How does a small helical protein grip a surface where greasy side chains lie right beside charged ones? It has to cover the nonpolar parts without stranding a charge away from water. That was the problem posed by this acyl carrier protein from Streptomycetaceae.

The target sequence: MTRSADPADPSDVADWLTRRLAALLEIPAEEIEPTVPLDALGVSSLEEVTITADLEARYGLALPITDLRRHPTILALSAHLAGLPTAHEPHS

The starting binder, 65 residues long: PPIPPTAAARRERLRELAGDIIDFTGLYIGIARNVRSEQDRRVLDVLARSIGANTEEFIAIARAL

Predicted complex (target, then binder):
């Protein structure tokens, strides 16, 4: 059973990112360290864009890739998404 | 985002923006040659918006030189 996607919940975002990165990198989820920068985990520019597109689709966001580069760990990115105005105010 | 306060910081940011624009454009062209899925279309949309945003920031910094 999958939890509802909630961008204001950093744990939901972090759990999803961990599973998605594990699938993209083809490594076990337990090897994904949430404090390690994505490039150090071996994430390519194509994978960064893919993750950005996936986050937008899952959470209903519009998210430039520069947000991933400014917040380059799972923990930093999940905290950033939870702080976005759209995460707290779904209408614009 | 705010324009960097020093000439050195502005030059470094321009280099980063130009590098990203080149990288994203190459990815865009590669995927656009054979769009196979809705995920590909979403990826292309992210790339296009990111190229656009980086270009606007580049122009803003260049005009402030």
């Amino acid at each position: 059973m999958t939890r509802s996607a909630d961008p204001a919940d950093p744990s939901d975002v972090a759990d999803w990112l961990t599973r998605r990165l594990a699938a993209l990198l083809e490594i076990p989820a337990e090897e994904i360290e949430p404090t390690v920068p994505l490039d150090a985990l071996g994430v390519s520019s194509l994978e960064e864009v893919t993750i950005t597109a996936d986050l937008e689709a899952r959470y209903g966001l519009a998210l430039p890739i520069t947000d991933l580069r400014r917040h380059p760990t799972i923990l930093a990115l999940s905290a950033h998404l939870a702080g976005l105005p759209t995460a707290h105010e779904p209408h614009s | 985002p705010p324009i960097p306060p020093t000439a050195a910081a502005r030059r470094e940011r321009l280099r980063e923006l130009a590098g990203d624009i080149i990288d994203f454009t190459g990815l865009y062209i590669g995927i656009a040659r054979n769009v196979r899925s809705e995920q590909d279309r979403r990826v292309l949309d992210v790339l296009a918006r990111s190229i656009g945003a980086n270009t606007e920031e580049f122009i803003a910094i260049a005009r402030a030189l």

On the target, Leu46, Val49, Ala53 and Ile65 offered nonpolar surface, with Asp54, Glu56 and Arg69 nearby. The binder met them with two helices. Every structure and every effect of a mutation here was computed, and none was measured. Each mutant was built on the best design so far, the template, and compared with it.

We begin with Arg42Phe, in the binder's second helix, where the arginine lay against target Ala57. The mutant's predicted hold was looser than the template's. The ring only grazed target Ala53 and Ala57, so it probably added greasy surface without burying much.

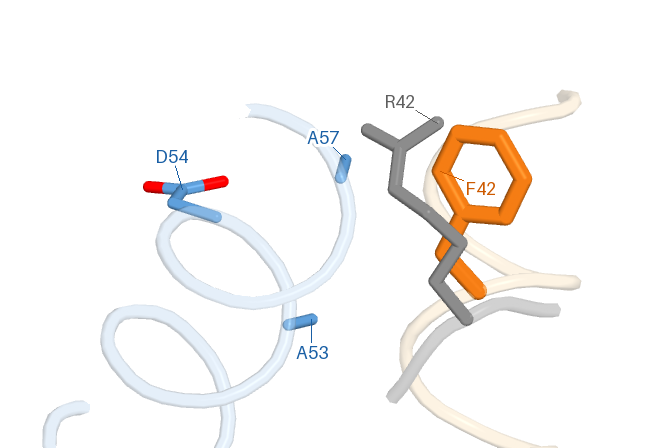
Arg42Phe beside target Ala53, Asp54 and Ala57, with the old side chain gray, the new one orange and the target's residues blue. Each close-up shows one of several predicted models, with close polar atoms joined by dashes; the discussion ignores those that don't recur across predictions.

Val46Leu and Leu47Ala came together. Binder Val46 had nestled against target Val49, Thr52 and Ala53, and Leu47 against that same Val49. Predicted binding fell sharply. No reliable pose emerged; crowding at one position or a gap at the other could have been responsible.

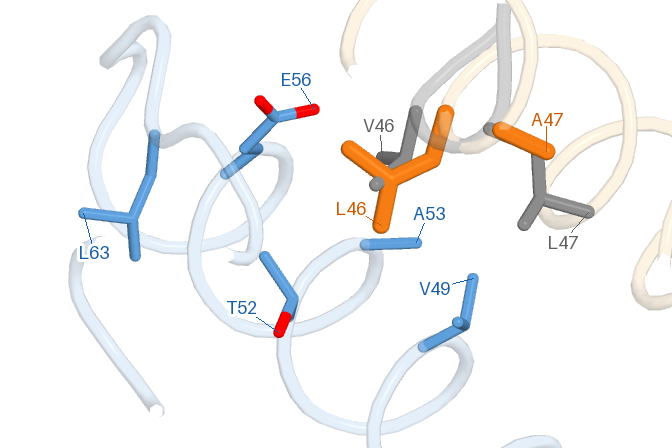
Val46Leu and Leu47Ala with target Val49, Thr52, Ala53 and Glu56.

In the first helix, Phe24Leu replaced a ring that rested on target Ile65 and Arg69. This mutant likely ranked below the template as a binder. Its placement was uncertain, but leucine may have offered too little surface.

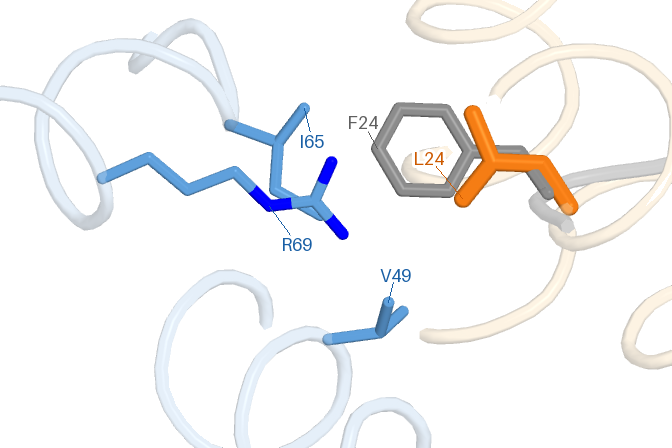
Phe24Leu near target Val49, Ile65 and Arg69.

Gln39Met changed a second-helix residue that hydrogen-bonded to target Asp54. The modelled grip loosened. Methionine merely brushed target Ala53 and Asp54, apparently giving up the hydrogen bond for little in return.

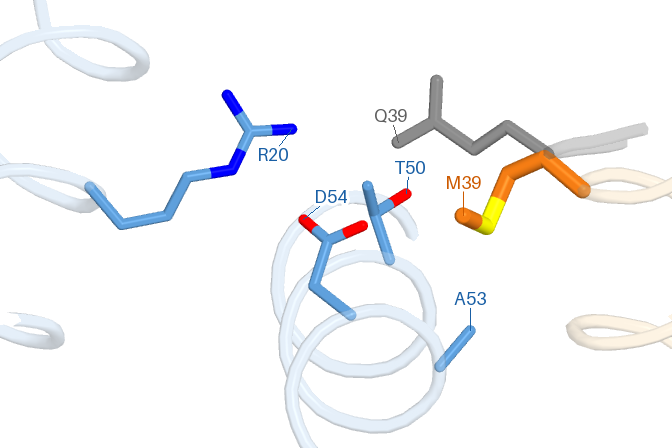
Gln39Met with target Thr50, Ala53 and Asp54.

Next came Asp23Asn with Arg42Tyr. The first-helix aspartate had just reached target Ser45, and the arginine had leaned on target Ala57. Computed binding decreased. The model could not settle on a pose, and although the result echoed the earlier ring at position 42, either mutation might have contributed.

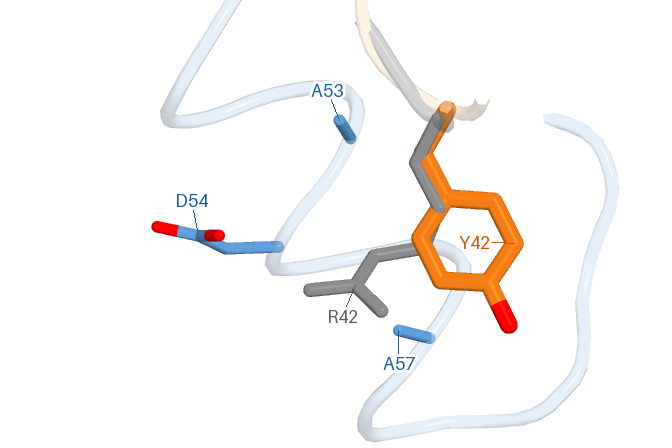
Arg42Tyr beside target Ala53, Asp54 and Ala57.

Leu47Arg and Arg49Lys altered the binder's contact with target Val49 and its salt bridge to target Glu56, respectively. The pair was predicted to rank far below the template. There was no trustworthy pose, though a charge against valine would plausibly be costly.

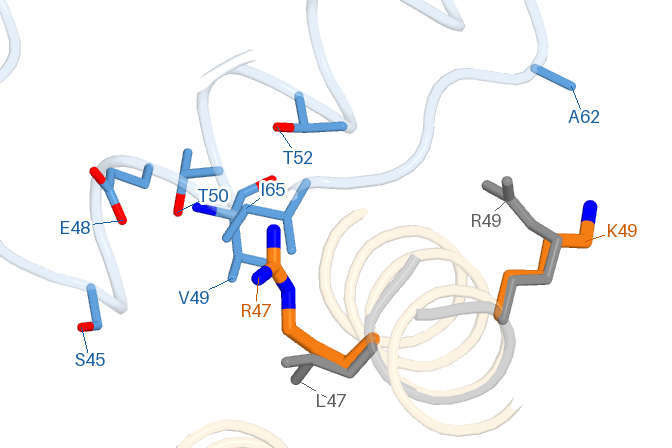
Leu47Arg and Arg49Lys, laid onto the template's pose, near target Ser45, Glu48, Val49 and Ile65.

Val46Phe enlarged the side chain that sat on target Val49, Thr52 and Ala53. The expected hold was looser. Yet the ring kept those contacts and reached target Glu56 and Ile65, while binder Arg42 gained a salt bridge to target Asp54. These contacts did not explain the loss; perhaps the ring fitted awkwardly.

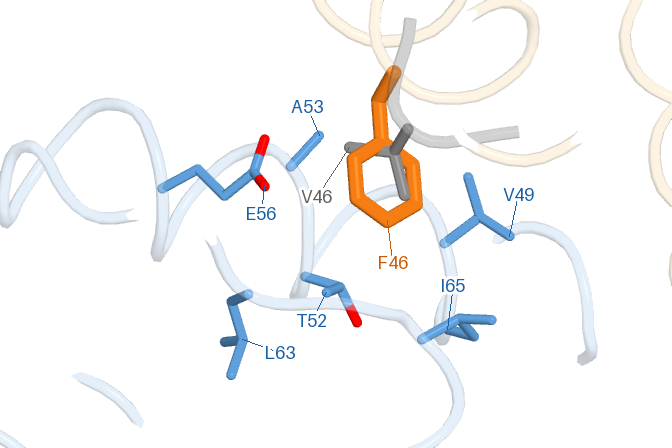
Val46Phe among target Val49, Thr52, Ala53, Glu56 and Ile65.

Phe24Met put a flexible chain in place of the ring on target Ile65 and Arg69. Predicted binding went down. The pose was again doubtful, but as with leucine, a broad, flat face may have been what was missing.

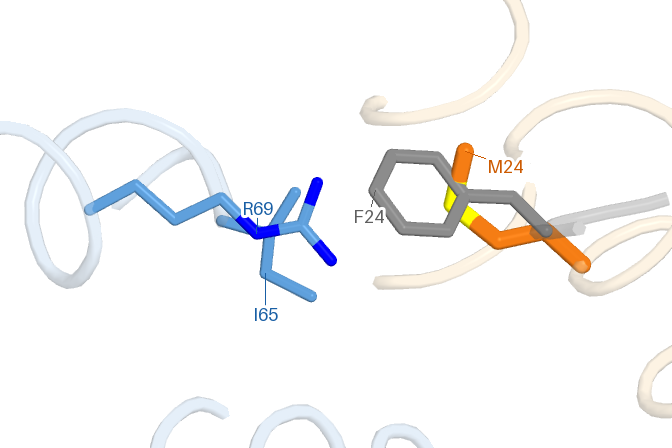
Phe24Met with target Ile65 and Arg69.

Asp23Glu lengthened the binder residue skimming target Ser45, while Leu47Arg replaced the leucine on target Val49. This mutant likely ranked far below the template. It could not be placed reliably. Two steep drops now shared Leu47Arg, which cast suspicion on it without isolating it.

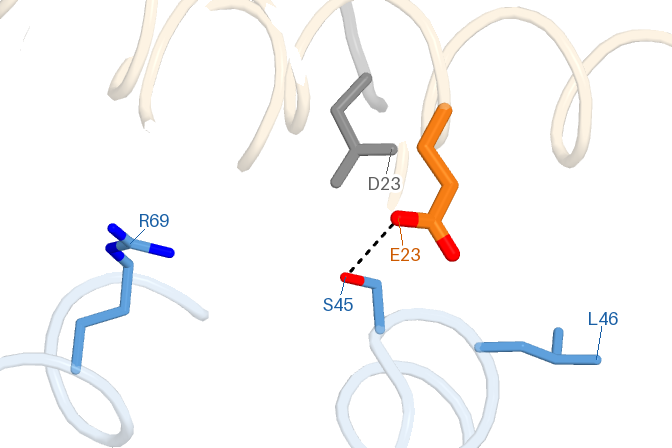
Asp23Glu near target Ser45, Leu46 and Arg69.

Ser50Asn changed a second-helix serine that touched target Ile65 and hydrogen-bonded to its backbone. The predicted hold was firmer, and this mutant became the template. Asparagine kept both interactions, and binder Val46 now reached Ile65 too. The longer polar side chain may have let the helix sit more snugly.

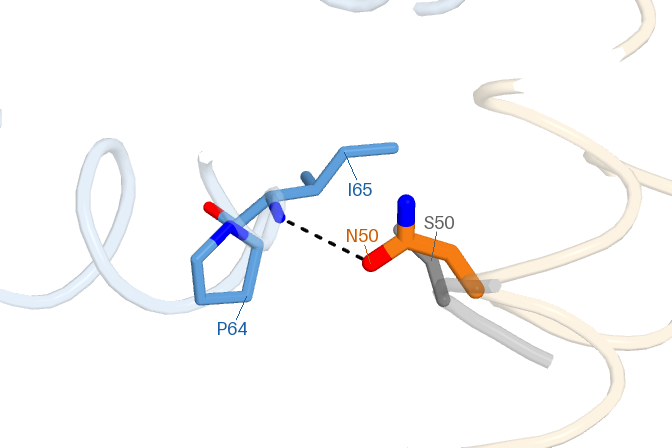
Ser50Asn beside target Pro64 and Ile65.

Phe24Met was then made on this template, where the ring rested on target Ile65. Computed binding decreased. Methionine hardly reached Ile65, and binder Val46 lost touch with it, suggesting that the ring supported the packing around it.

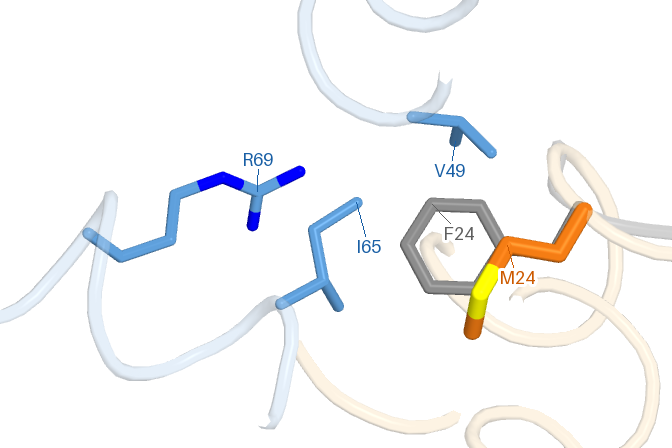
Phe24Met with target Val49, Ile65 and Arg69.

Asn50Leu swapped the amide bonded to the backbone of target Ile65 for a hydrocarbon of similar size. The mutant was expected to rank below the template. Leucine still touched Ile65, but the hydrogen bond vanished, as did the contacts of binder Phe24 and Val46 with that residue. The bond had probably helped align both helices.

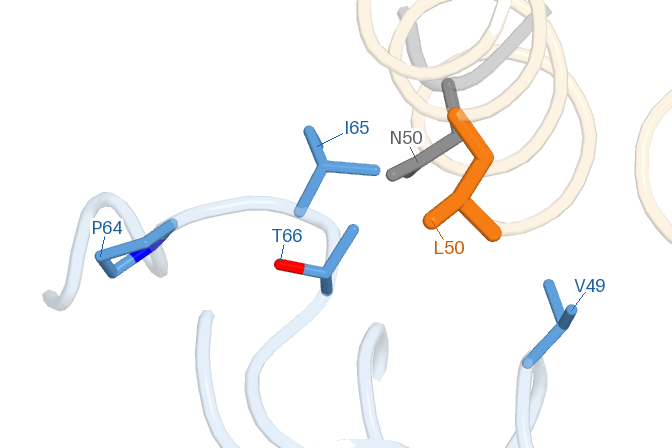
Asn50Leu near target Val49, Pro64, Ile65 and Thr66.

Ile31Val trimmed a first-helix residue that grazed target Leu46, and Arg49Lys accompanied it at the salt bridge to target Glu56. The modelled hold was firmer, and both mutations were carried forward. Both contacts persisted, binder Val43 gained one with target Thr50, and binder Asp45 no longer sat close to the like charge of Glu56. That may have helped, but neither mutation could be credited alone.

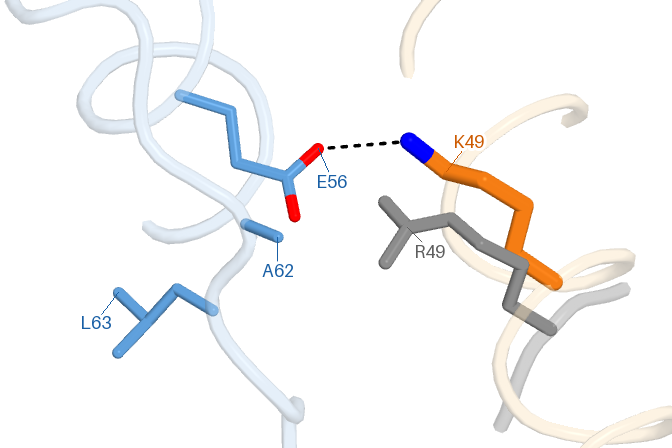
Arg49Lys with target Glu56, Ala62 and Leu63.

Leu27Phe changed the first-helix residue lying across target Ser45 and Leu46. Predicted binding decreased. The ring kept both neighbours, but binder Val43 came away from target Thr50, so the extra bulk may have nudged the binder out of position.

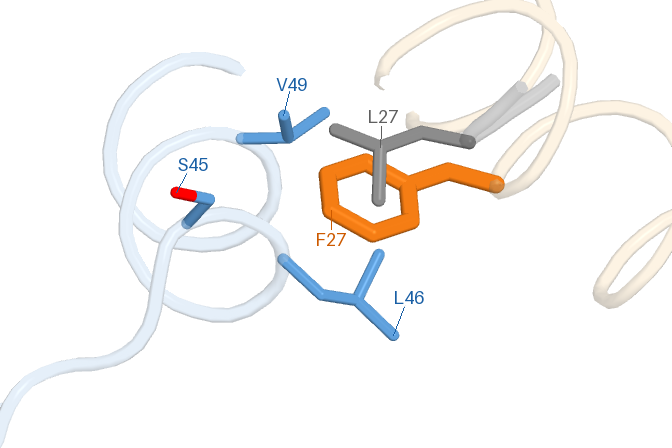
Leu27Phe against target Ser45, Leu46 and Val49.

Lys49Glu reversed the binder's charge in the salt bridge to target Glu56. This mutant likely ranked alongside the template, which stayed in place. Two acids now faced each other, and binder Val43 lost target Thr50. Why so little effect? Perhaps water screened these charges, making the bridge worth less than it looked.

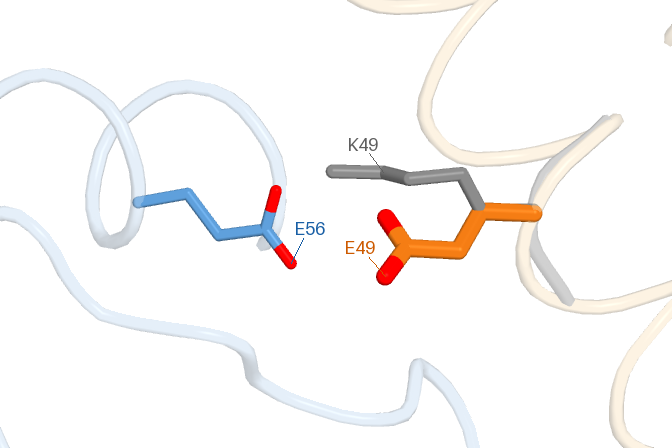
Lys49Glu facing target Glu56.

Val46Glu put an acid where the valine touched target Val49, Thr52, Ala53 and Ile65. The predicted hold was far looser. Glutamate kept those neighbours but came close to target Glu56, and binder Leu27 lost target Leu46. Here the charge was probably partly buried, which would cost far more than at position 49.

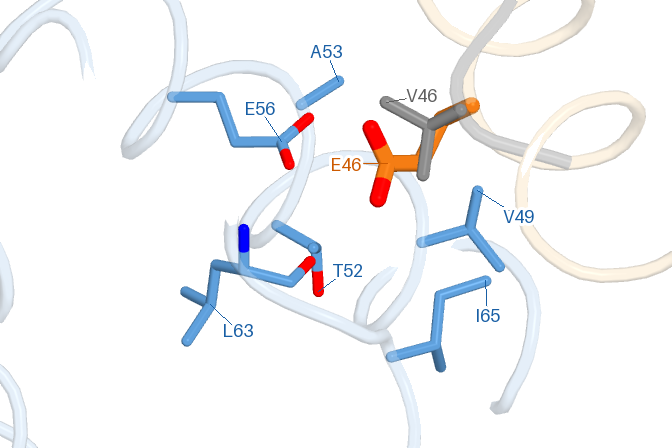
Val46Glu among target Val49, Thr52, Ala53, Glu56 and Ile65.

Phe24Trp enlarged the ring resting on target Ile65. Predicted binding rose sharply, and the mutant became the template. Tryptophan covered Ile65 and extended to target Thr66. Taken with the leucine and methionine results, this suggested that the spot rewarded broad aromatic surface.

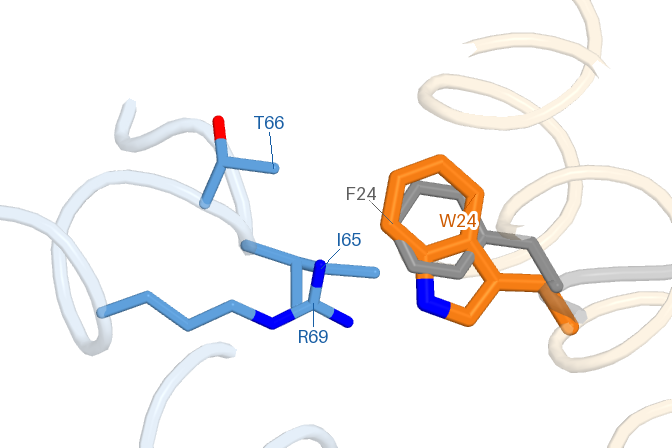
Phe24Trp with target Ile65, Thr66 and Arg69.

That was the best design overall, carrying Phe24Trp, Ile31Val, Arg49Lys and Ser50Asn. It had a confidently modelled interface and was predicted to bind far better than the start.

Its sequence: PPIPPTAAARRERLRELAGDIIDWTGLYIGVARNVRSEQDRRVLDVLAKNIGANTEEFIAIARAL

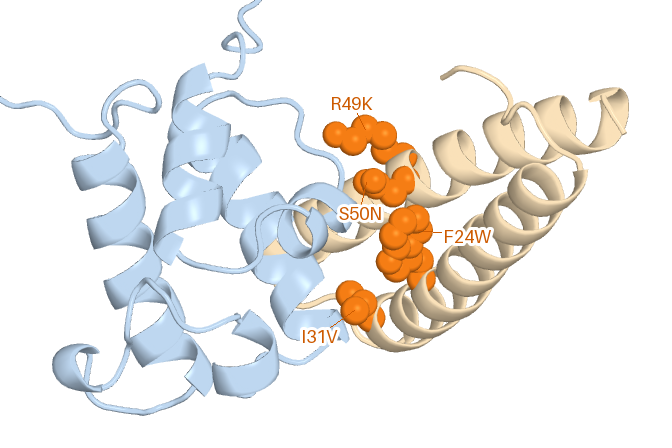
The final complex, with the target pale blue, the binder pale orange and the side chains that differ from the start as orange spheres.

So what did this target want? The predictions favored gathering three binder residues around target Ile65: a large aromatic at 24, a compact nonpolar valine at 46, and an asparagine at 50 to hydrogen-bond with the backbone. They also favored leucine over phenylalanine at 27, and keeping Leu47 on target Val49, although that leucine was only ever changed alongside another residue.

Among the binder's other polar residues, Gln39 and Arg42 fared better than their greasy replacements. The charge at 49 mattered little, and the salt bridge from binder Asp20 to target Arg69 went untested. The things to avoid, by these predictions, were a smaller, nonaromatic side chain at 24, a hydrocarbon at 50, a ring at 27, 42 or 46, and above all a charge against the nonpolar patch, at 46 and probably at 47.